Student: The target is a predicted nucleic acid-binding protein containing a PIN domain.

Target sequence: MRLMIDTNIVLDVLLEREPFYTNSKAVLDLCEGRKINGFISASTATDIFYLVRKSLQSTDEAYKALGNILNIVKILTVTNDDVNSAFVQRAHDFEDCLLATCAKSNKCDGIVTRNKKDFLSFGVTLYSPEEIVGLIT

Starting minibinder: SIMVLLISLFVKAVELEAEEVIRSGSKKAFREAIERARKKYKRYRKELEERERRNGSSPEIREARRLLREAARAIRKFIRDFRREVPRRRQ

Here is the predicted structure of the unmutated complex.
């Protein structure tokens, strides 16, 4: 099962954000165990890097944390066709539209997110962290 | 491993916060920092024990346990250093 992992799922784990931590960590654990094939956006990767660098005041720790995450998930490929396809849709939130477009072009079966309403309009199957944990385990 | 990553970050965060809190001299900041650190330590210990129970020992479990011992040492050092450097002026 190929799933795009929304940025907030990764940040729930790294920032230990309650009450979301347990289910968000379970999603990443499924990615690590290869029970799901997880993907993140390039912007999620940069968010991880800058979050850790700022929090620990260390570039080396940021690279270590990002490296660990990249061993667990892949990066969504973004193409010129993806950008053009998202552009012609004229969605109010271009970024969310582009993410959904990329999830489809990367053959993802869905998006794992705590905020399903951000993606409702784009014809992609949406899962909460709880739903994925229940479905796979 | 996510567990190894999180415990590694935790060790570094305790060390960094210890420097900051000791520099401030704030007893309130110290108590809050220690409470948070002890809660995180307990959580990681429980998660490690659960993972070992399900999957048995592994290189990942051994590394996580080593880092957790390092976190315990960092917390004890934080407490010792704060008490040494701040306590007499705050009685």
């Amino acid at each position: 099962m190929r799933l795009m992992i929304d940025t907030n799922i990764v940040l729930d784990v790294l920032l230990e954000r309650e009450p979301f931590y347990t289910n968000s960590k379970a999603v990443l654990d499924l990615c690590e165990g290869r029970k799901i094939n997880g993907f993140i956006s390039a912007s999620t990767a940069t968010d991880i890097f800058y979050l850790v660098r700022k929090s620990l005041q260390s570039t080396d720790e940021a690279y270590k944390a990002l490296g660990n995450i990249l061993n667990i998930v892949k990066i969504l490929t973004v193409t010129n066709d993806d950008v053009n396809s998202a552009f012609v849709q004229r969605a109010h939130d271009f970024e969310d539209c582009l993410l959904a477009t990329c999830a489809k072009s990367n053959k993802c079966d869905g998006i794992v997110t705590r905020n399903k309403k951000d993606f409702l309009s784009f014809g992609v199957t949406l899962y909460s962290p709880e739903e994925i944990v229940g479905l796979i385990t | 491993s996510i567990m190894v990553l999180l415990i590694s970050l935790f060790v570094k965060a305790v060390e960094l916060e210890a420097e900051e809190v000791i520099r401030s001299g704030s007893k309130k900041a110290f108590r809050e920092a220690i409470e948070r650190a002890r809660k995180k330590y307990k959580r990681y210990r429980k998660e490690l024990e659960e993972r070992e129970r399900r999957n048995g020992s592994s290189p990942e479990i051994r590394e996580a346990r080593r880092l957790l011992r390092e976190a315990a040492r960092a917390i004890r050092k934080f407490i010792r250093d704060f008490r040494r450097e701040v306590p007499r002026r705050r009685q």

All structures and binding outcomes here are computed, not measured, and may be mistaken.

Binder I2 rests against the target's K25, L28 and I72, with a backbone hydrogen bond to E32. Is binding impaired by I2A?

Tutor: Yes, severely, by prediction. No reliable bound arrangement emerges, so the new contacts are unknown. Alanine is probably too small to cover this largely hydrophobic patch.

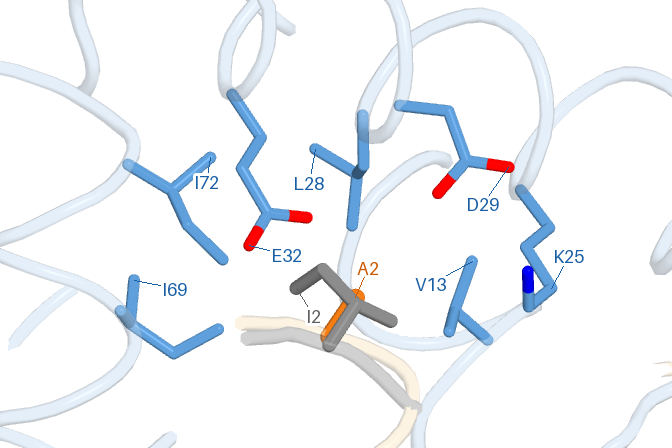
I2A near target K25, L28, E32 and I72, with the old side chain gray, the new orange and target residues blue. Only one of the repeated predictions is pictured each time, with dashes for its possible hydrogen bonds; the text follows the consensus of the predictions, so the two can differ.

Student: Does the binder bind better with I2V, at that same patch?

Tutor: No, it is predicted to bind about the same, so the start remains the incumbent. Valine keeps target K25, L28 and E32 but loses I72, while binder R51 gains a salt bridge to target D29, which may compensate.

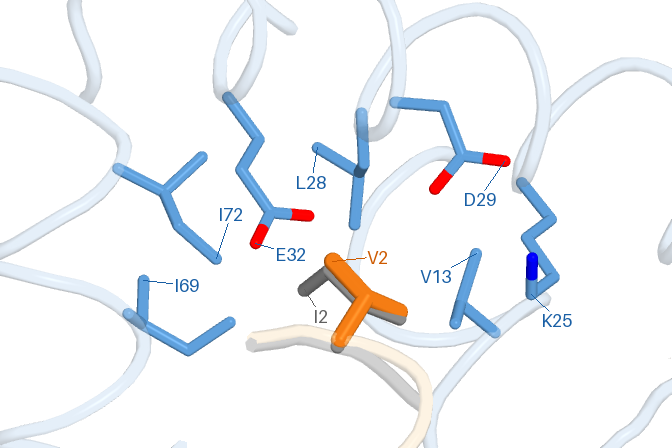
I2V beside target K25, L28, D29, E32 and I72.

Student: Binder D81, in helix 3, and Q91, at the tail, make no lasting target contact. If the incumbent acquires D81E+Q91S, which way does binding move?

Tutor: Probably nowhere; the prediction stays flat. Neither replacement engages the target either, and neither is kept.

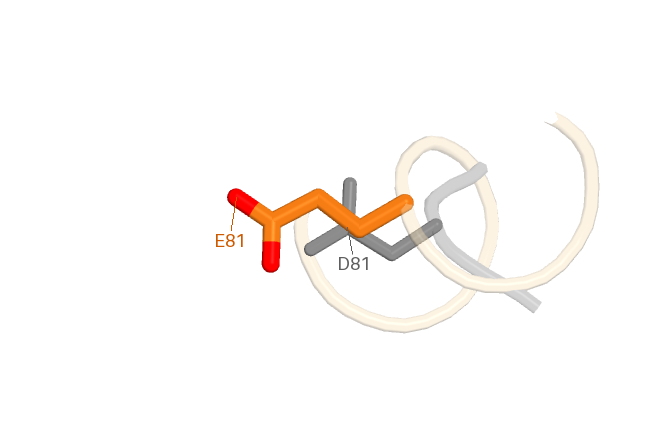
D81E, with no target residue near enough to show.

Student: Binder Y44, in helix 2, hydrogen-bonds to target E16. Would you expect Y44H to loosen the hold?

Tutor: No, the predicted hold tightens greatly, and this mutant becomes the incumbent. Histidine keeps that bond. Binder S1 gains a backbone hydrogen bond to target N68, binder E47 meets target Y21, and binder I2 shifts from target K25 and L28 onto E32. The smaller ring may let the helices settle more favorably.

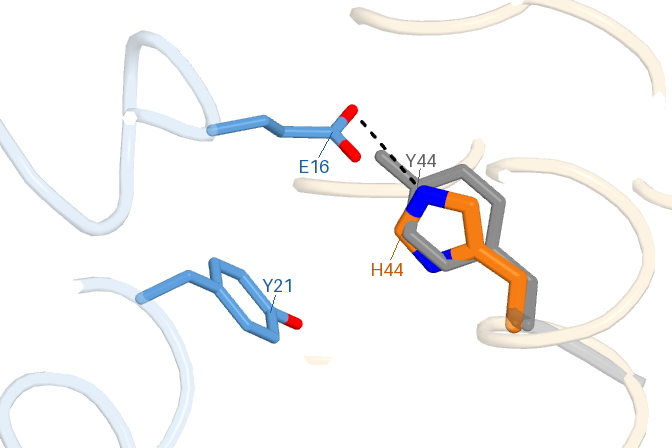
Y44H beside target E16 and Y21.

Student: Binder L5, in helix 1, lies against target K64, A65 and N68. Is L5V a gain or a loss?

Tutor: Seemingly a loss, as modelled. Valine retains A65 and N68 but loses K64, probably because its reach is shorter. Leucine stays.

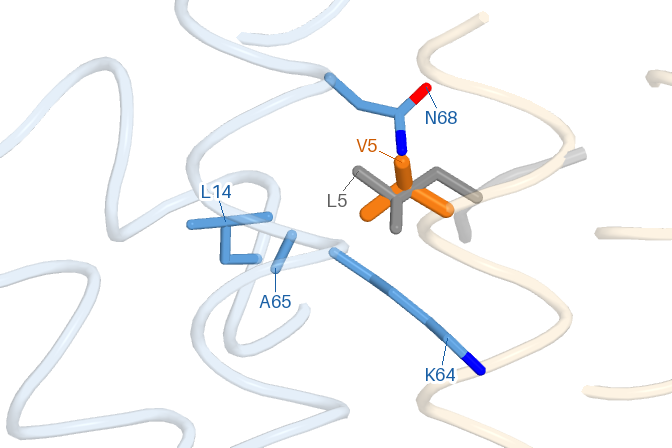
L5V facing target K64, A65 and N68.

Student: Further along helix 1, K12 touches target L56 and E61, and binder L16 touches target L56 and Q57. Is K12R+L16V affinity-enhancing, affinity-reducing or affinity-neutral?

Tutor: Affinity-enhancing in the predictions, and both mutations are carried forward. Those contacts persist, R12 adds hydrogen bonds to the target backbone at L56 and Q57, and binder L9 gains target E61. Arginine's multiple donors plausibly suit exposed backbone carbonyls, but neither mutation can be credited separately.

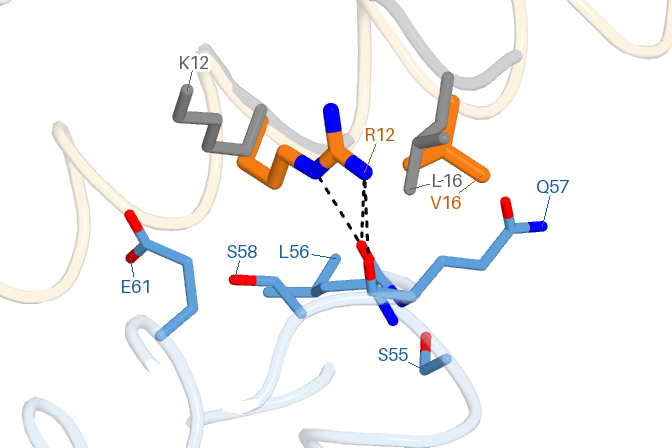
K12R+L16V near target L56, Q57 and E61.

Student: Binder L6 nestles among target V13, L14, Y21 and K25. Is binding impaired by L6E?

Tutor: Yes, predicted binding is badly impaired. Glutamate hydrogen-bonds to target Y21 and forms a salt bridge with K25, but loses L14 and approaches the negative E16. Binder S1 and E47 also lose target N68 and K25, respectively. The polar gains apparently cannot repay putting a charge in a greasy site.

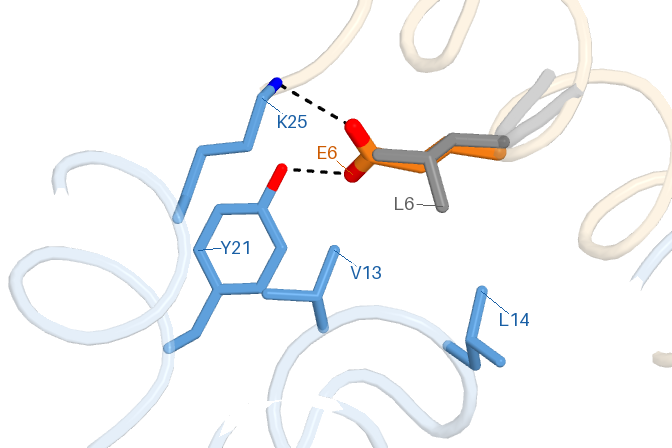
L6E among target V13, L14, Y21 and K25.

Student: The binder's first residue, S1, has a backbone hydrogen bond to target N68. Does it bind better with S1Y?

Tutor: No, it is predicted to bind far worse. The backbone bond switches to target E32, tyrosine leans on N71 and I72, and binder L9 gains target A65. These contacts don't explain so large a drop.

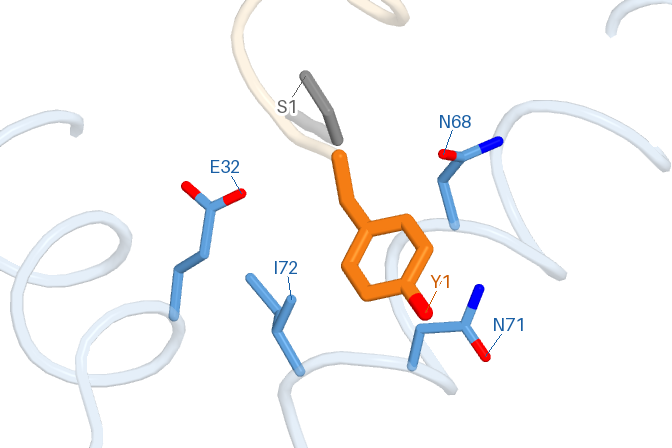
S1Y near target E32, N68, N71 and I72.

Student: Binder S8 only grazes target E61 and K64. Supposing the incumbent acquires S8Q, where does binding go?

Tutor: Most likely nowhere; computed binding is level. Glutamine brushes the same pair just as lightly, suggesting a peripheral position. Serine stays.

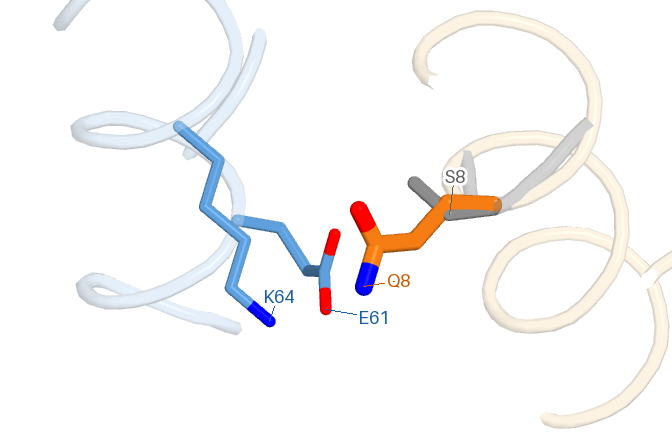
S8Q beside target E61 and K64.

Student: Binder L9 sits against target L14, L56 and E61. Would you expect L9F to loosen the hold?

Tutor: Yes, the modelled hold loosens sharply. Phenylalanine keeps target L14 and L56 and reaches V52 and A65, but both it and binder R12 lose target E61. The rigid ring may be too bulky to fit without disturbing its neighbors.

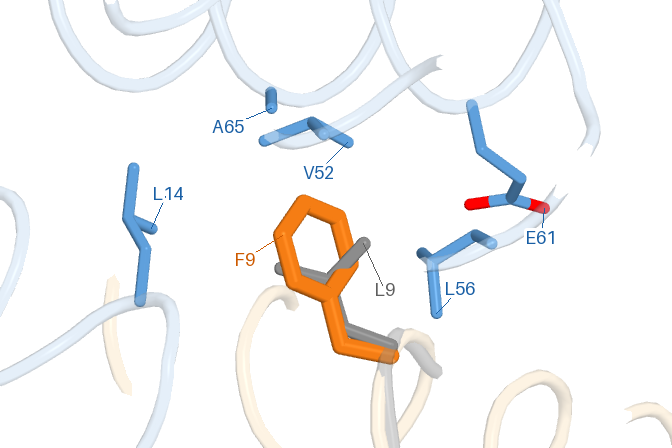
L9F among target L14, V52, L56, E61 and A65.

Student: Binder L5 covers target K64, A65 and N68, while binder L6 covers target V13, L14, Y21 and K25. Is L5E+L6F a gain or a loss?

Tutor: Seemingly a large loss, by prediction. E5 adds hydrogen bonds to target N68 and the A65 backbone, but lies near the like-charged E61. F6 loses target Y21 and K25, and binder S1 loses its bond to target N68. Repulsion, poor ring fit or both could be responsible.

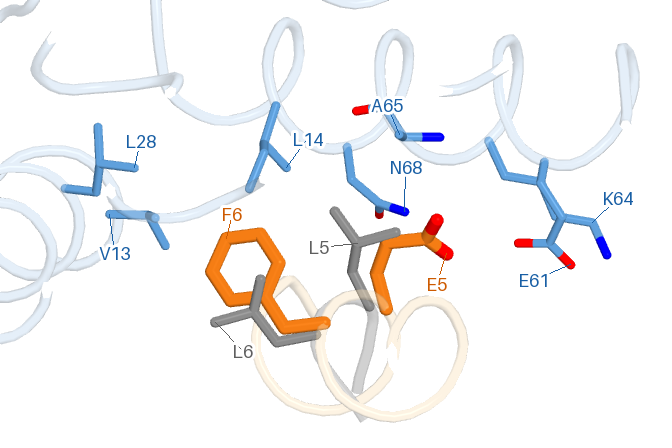
L5E+L6F near target V13, L14, E61, A65 and N68.

Student: Take L5 again, with binder L9, which contacts target L14, L56 and E61. How would you categorize L5V+L9R?

Tutor: As strongly affinity-reducing in the predictions. V5 scarcely reaches the target. R9 bonds to target L14's backbone and pairs with E16, while binder I2 loses target E32 and binder L6 loses target V13. L5V alone costs less in an earlier incumbent, hinting that arginine adds harm.

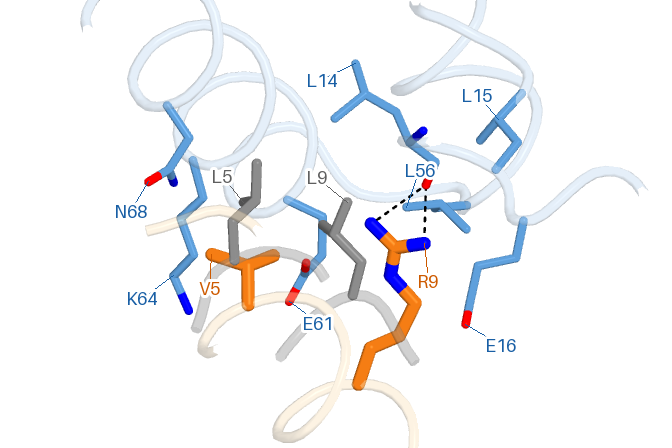
L5V+L9R near target L14, E16, L56, E61 and N68.

Student: Binder R43 forms salt bridges with target E16 and E18 and touches Y21. Changing it together with that same L9, is binding impaired by L9K+R43V?

Tutor: Yes, it is expected to suffer greatly, and no dependable complex emerges. Burying lysine's charge or removing the salt bridges could each hurt; this mutant cannot separate them.

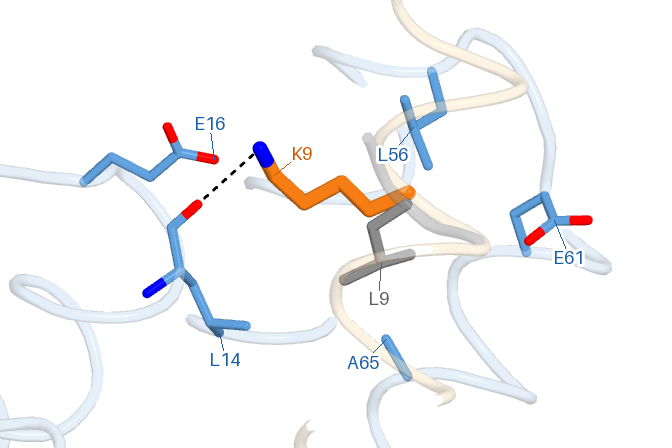
L9K near target L14, E16, L56 and E61.

Student: Binder E47, in helix 2, hydrogen-bonds to target Y21 and lies against it and K25. Is binding better with E47Q?

Tutor: No, worse, as computed. Glutamine keeps K25 but loses Y21. Since the shapes are similar, the carboxylate probably matters, as a stronger hydrogen-bond acceptor with a lysine nearby.

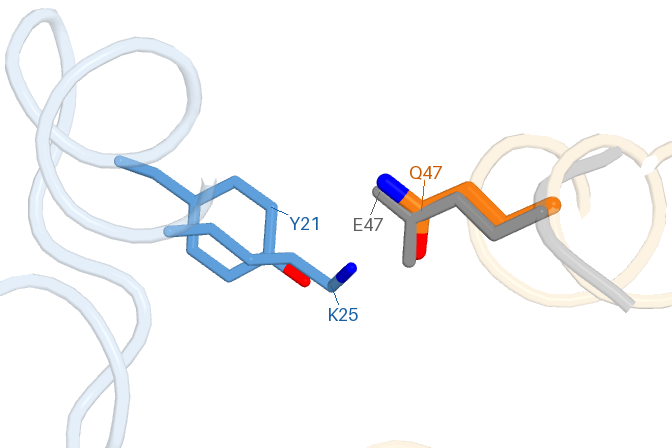
E47Q beside target Y21 and K25.

Student: In the incumbent, I2 touches only target E32, where it also has a backbone hydrogen bond. If it acquires I2L, which way does binding move?

Tutor: Upward, the predictions suggest, making this the new incumbent. Leucine keeps the backbone bond and reaches target L28 and I72. Branching farther from the backbone seems to suit that hydrophobic pair.

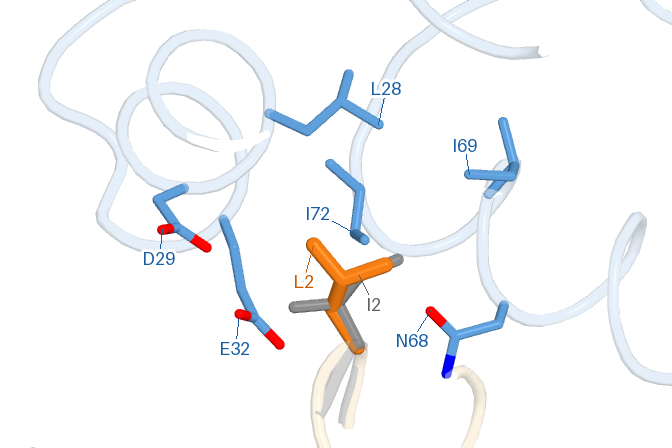
I2L near target L28, E32 and I72.

Student: Back at binder E47, beside target Y21 and K25, would you expect E47R to loosen the hold?

Tutor: Yes, the predicted hold is far looser. Arginine brings a positive charge near K25, and both it and binder L6 lose target Y21. Removing the negative charge hurts and reversing it hurts more, which fits an electrostatic explanation.

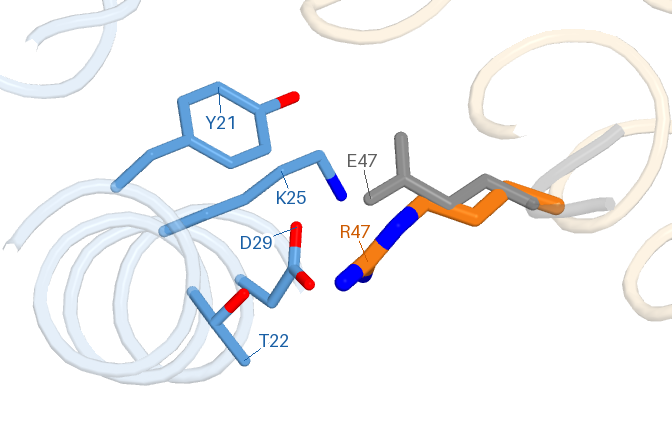
E47R near target Y21, K25 and D29.

Student: Binder L2 now touches target L28 and I72 and bonds to E32. Is L2V a gain or a loss?

Tutor: Seemingly a heavy loss, as modelled. Valine retains only E32, probably falling short of the hydrophobic pair. Its earlier neutral result is against isoleucine in the starting design, where valine still reaches target L28.

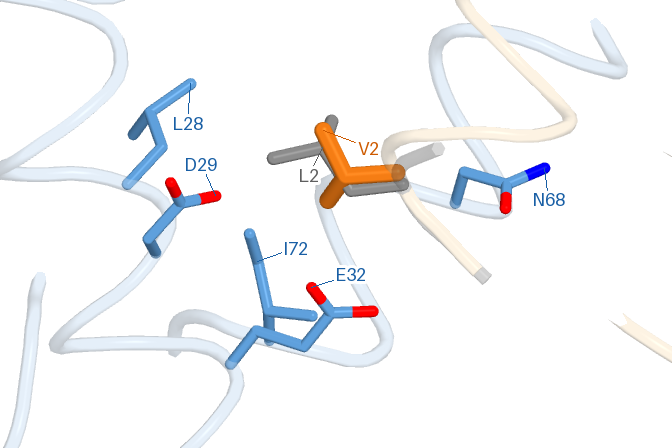
L2V near target L28, E32 and I72.

Student: Which design ranks best overall?

Tutor: The one carrying I2L+K12R+L16V+Y44H, predicted to bind far better than the start, with a confidently modelled interface.

Its sequence: SLMVLLISLFVRAVEVEAEEVIRSGSKKAFREAIERARKKYKRHRKELEERERRNGSSPEIREARRLLREAARAIRKFIRDFRREVPRRRQ

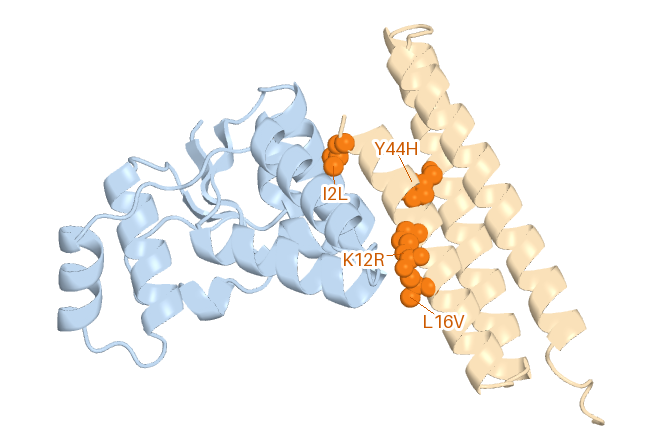
The final complex, with the target pale blue, the binder pale orange and side chains differing from the start as orange spheres.

Student: What does this target want from a binder?

Tutor: The predictions favor a stripe of leucines on binder helix 1: position 2 against target L28 and I72, 5 against K64, A65 and N68, 6 against V13, L14, Y21 and K25, and 9 against L14, L56 and E61. Binder R12 and V16, favored as a pair, extend it around target L56 and Q57.

On helix 2 they favor polar partners: histidine at 44 for target E16, and glutamate at 47 for target Y21 and K25. Binder R43 complements target E16 and E18, though its contribution is never isolated.

Binder positions 8, 81 and 91 tolerate the substitutions tried. The predictions argue against shortening the leucines at 2 and 5, putting charges or aromatic rings into the stripe, placing tyrosine at 1, and neutralizing or reversing the charge at 47.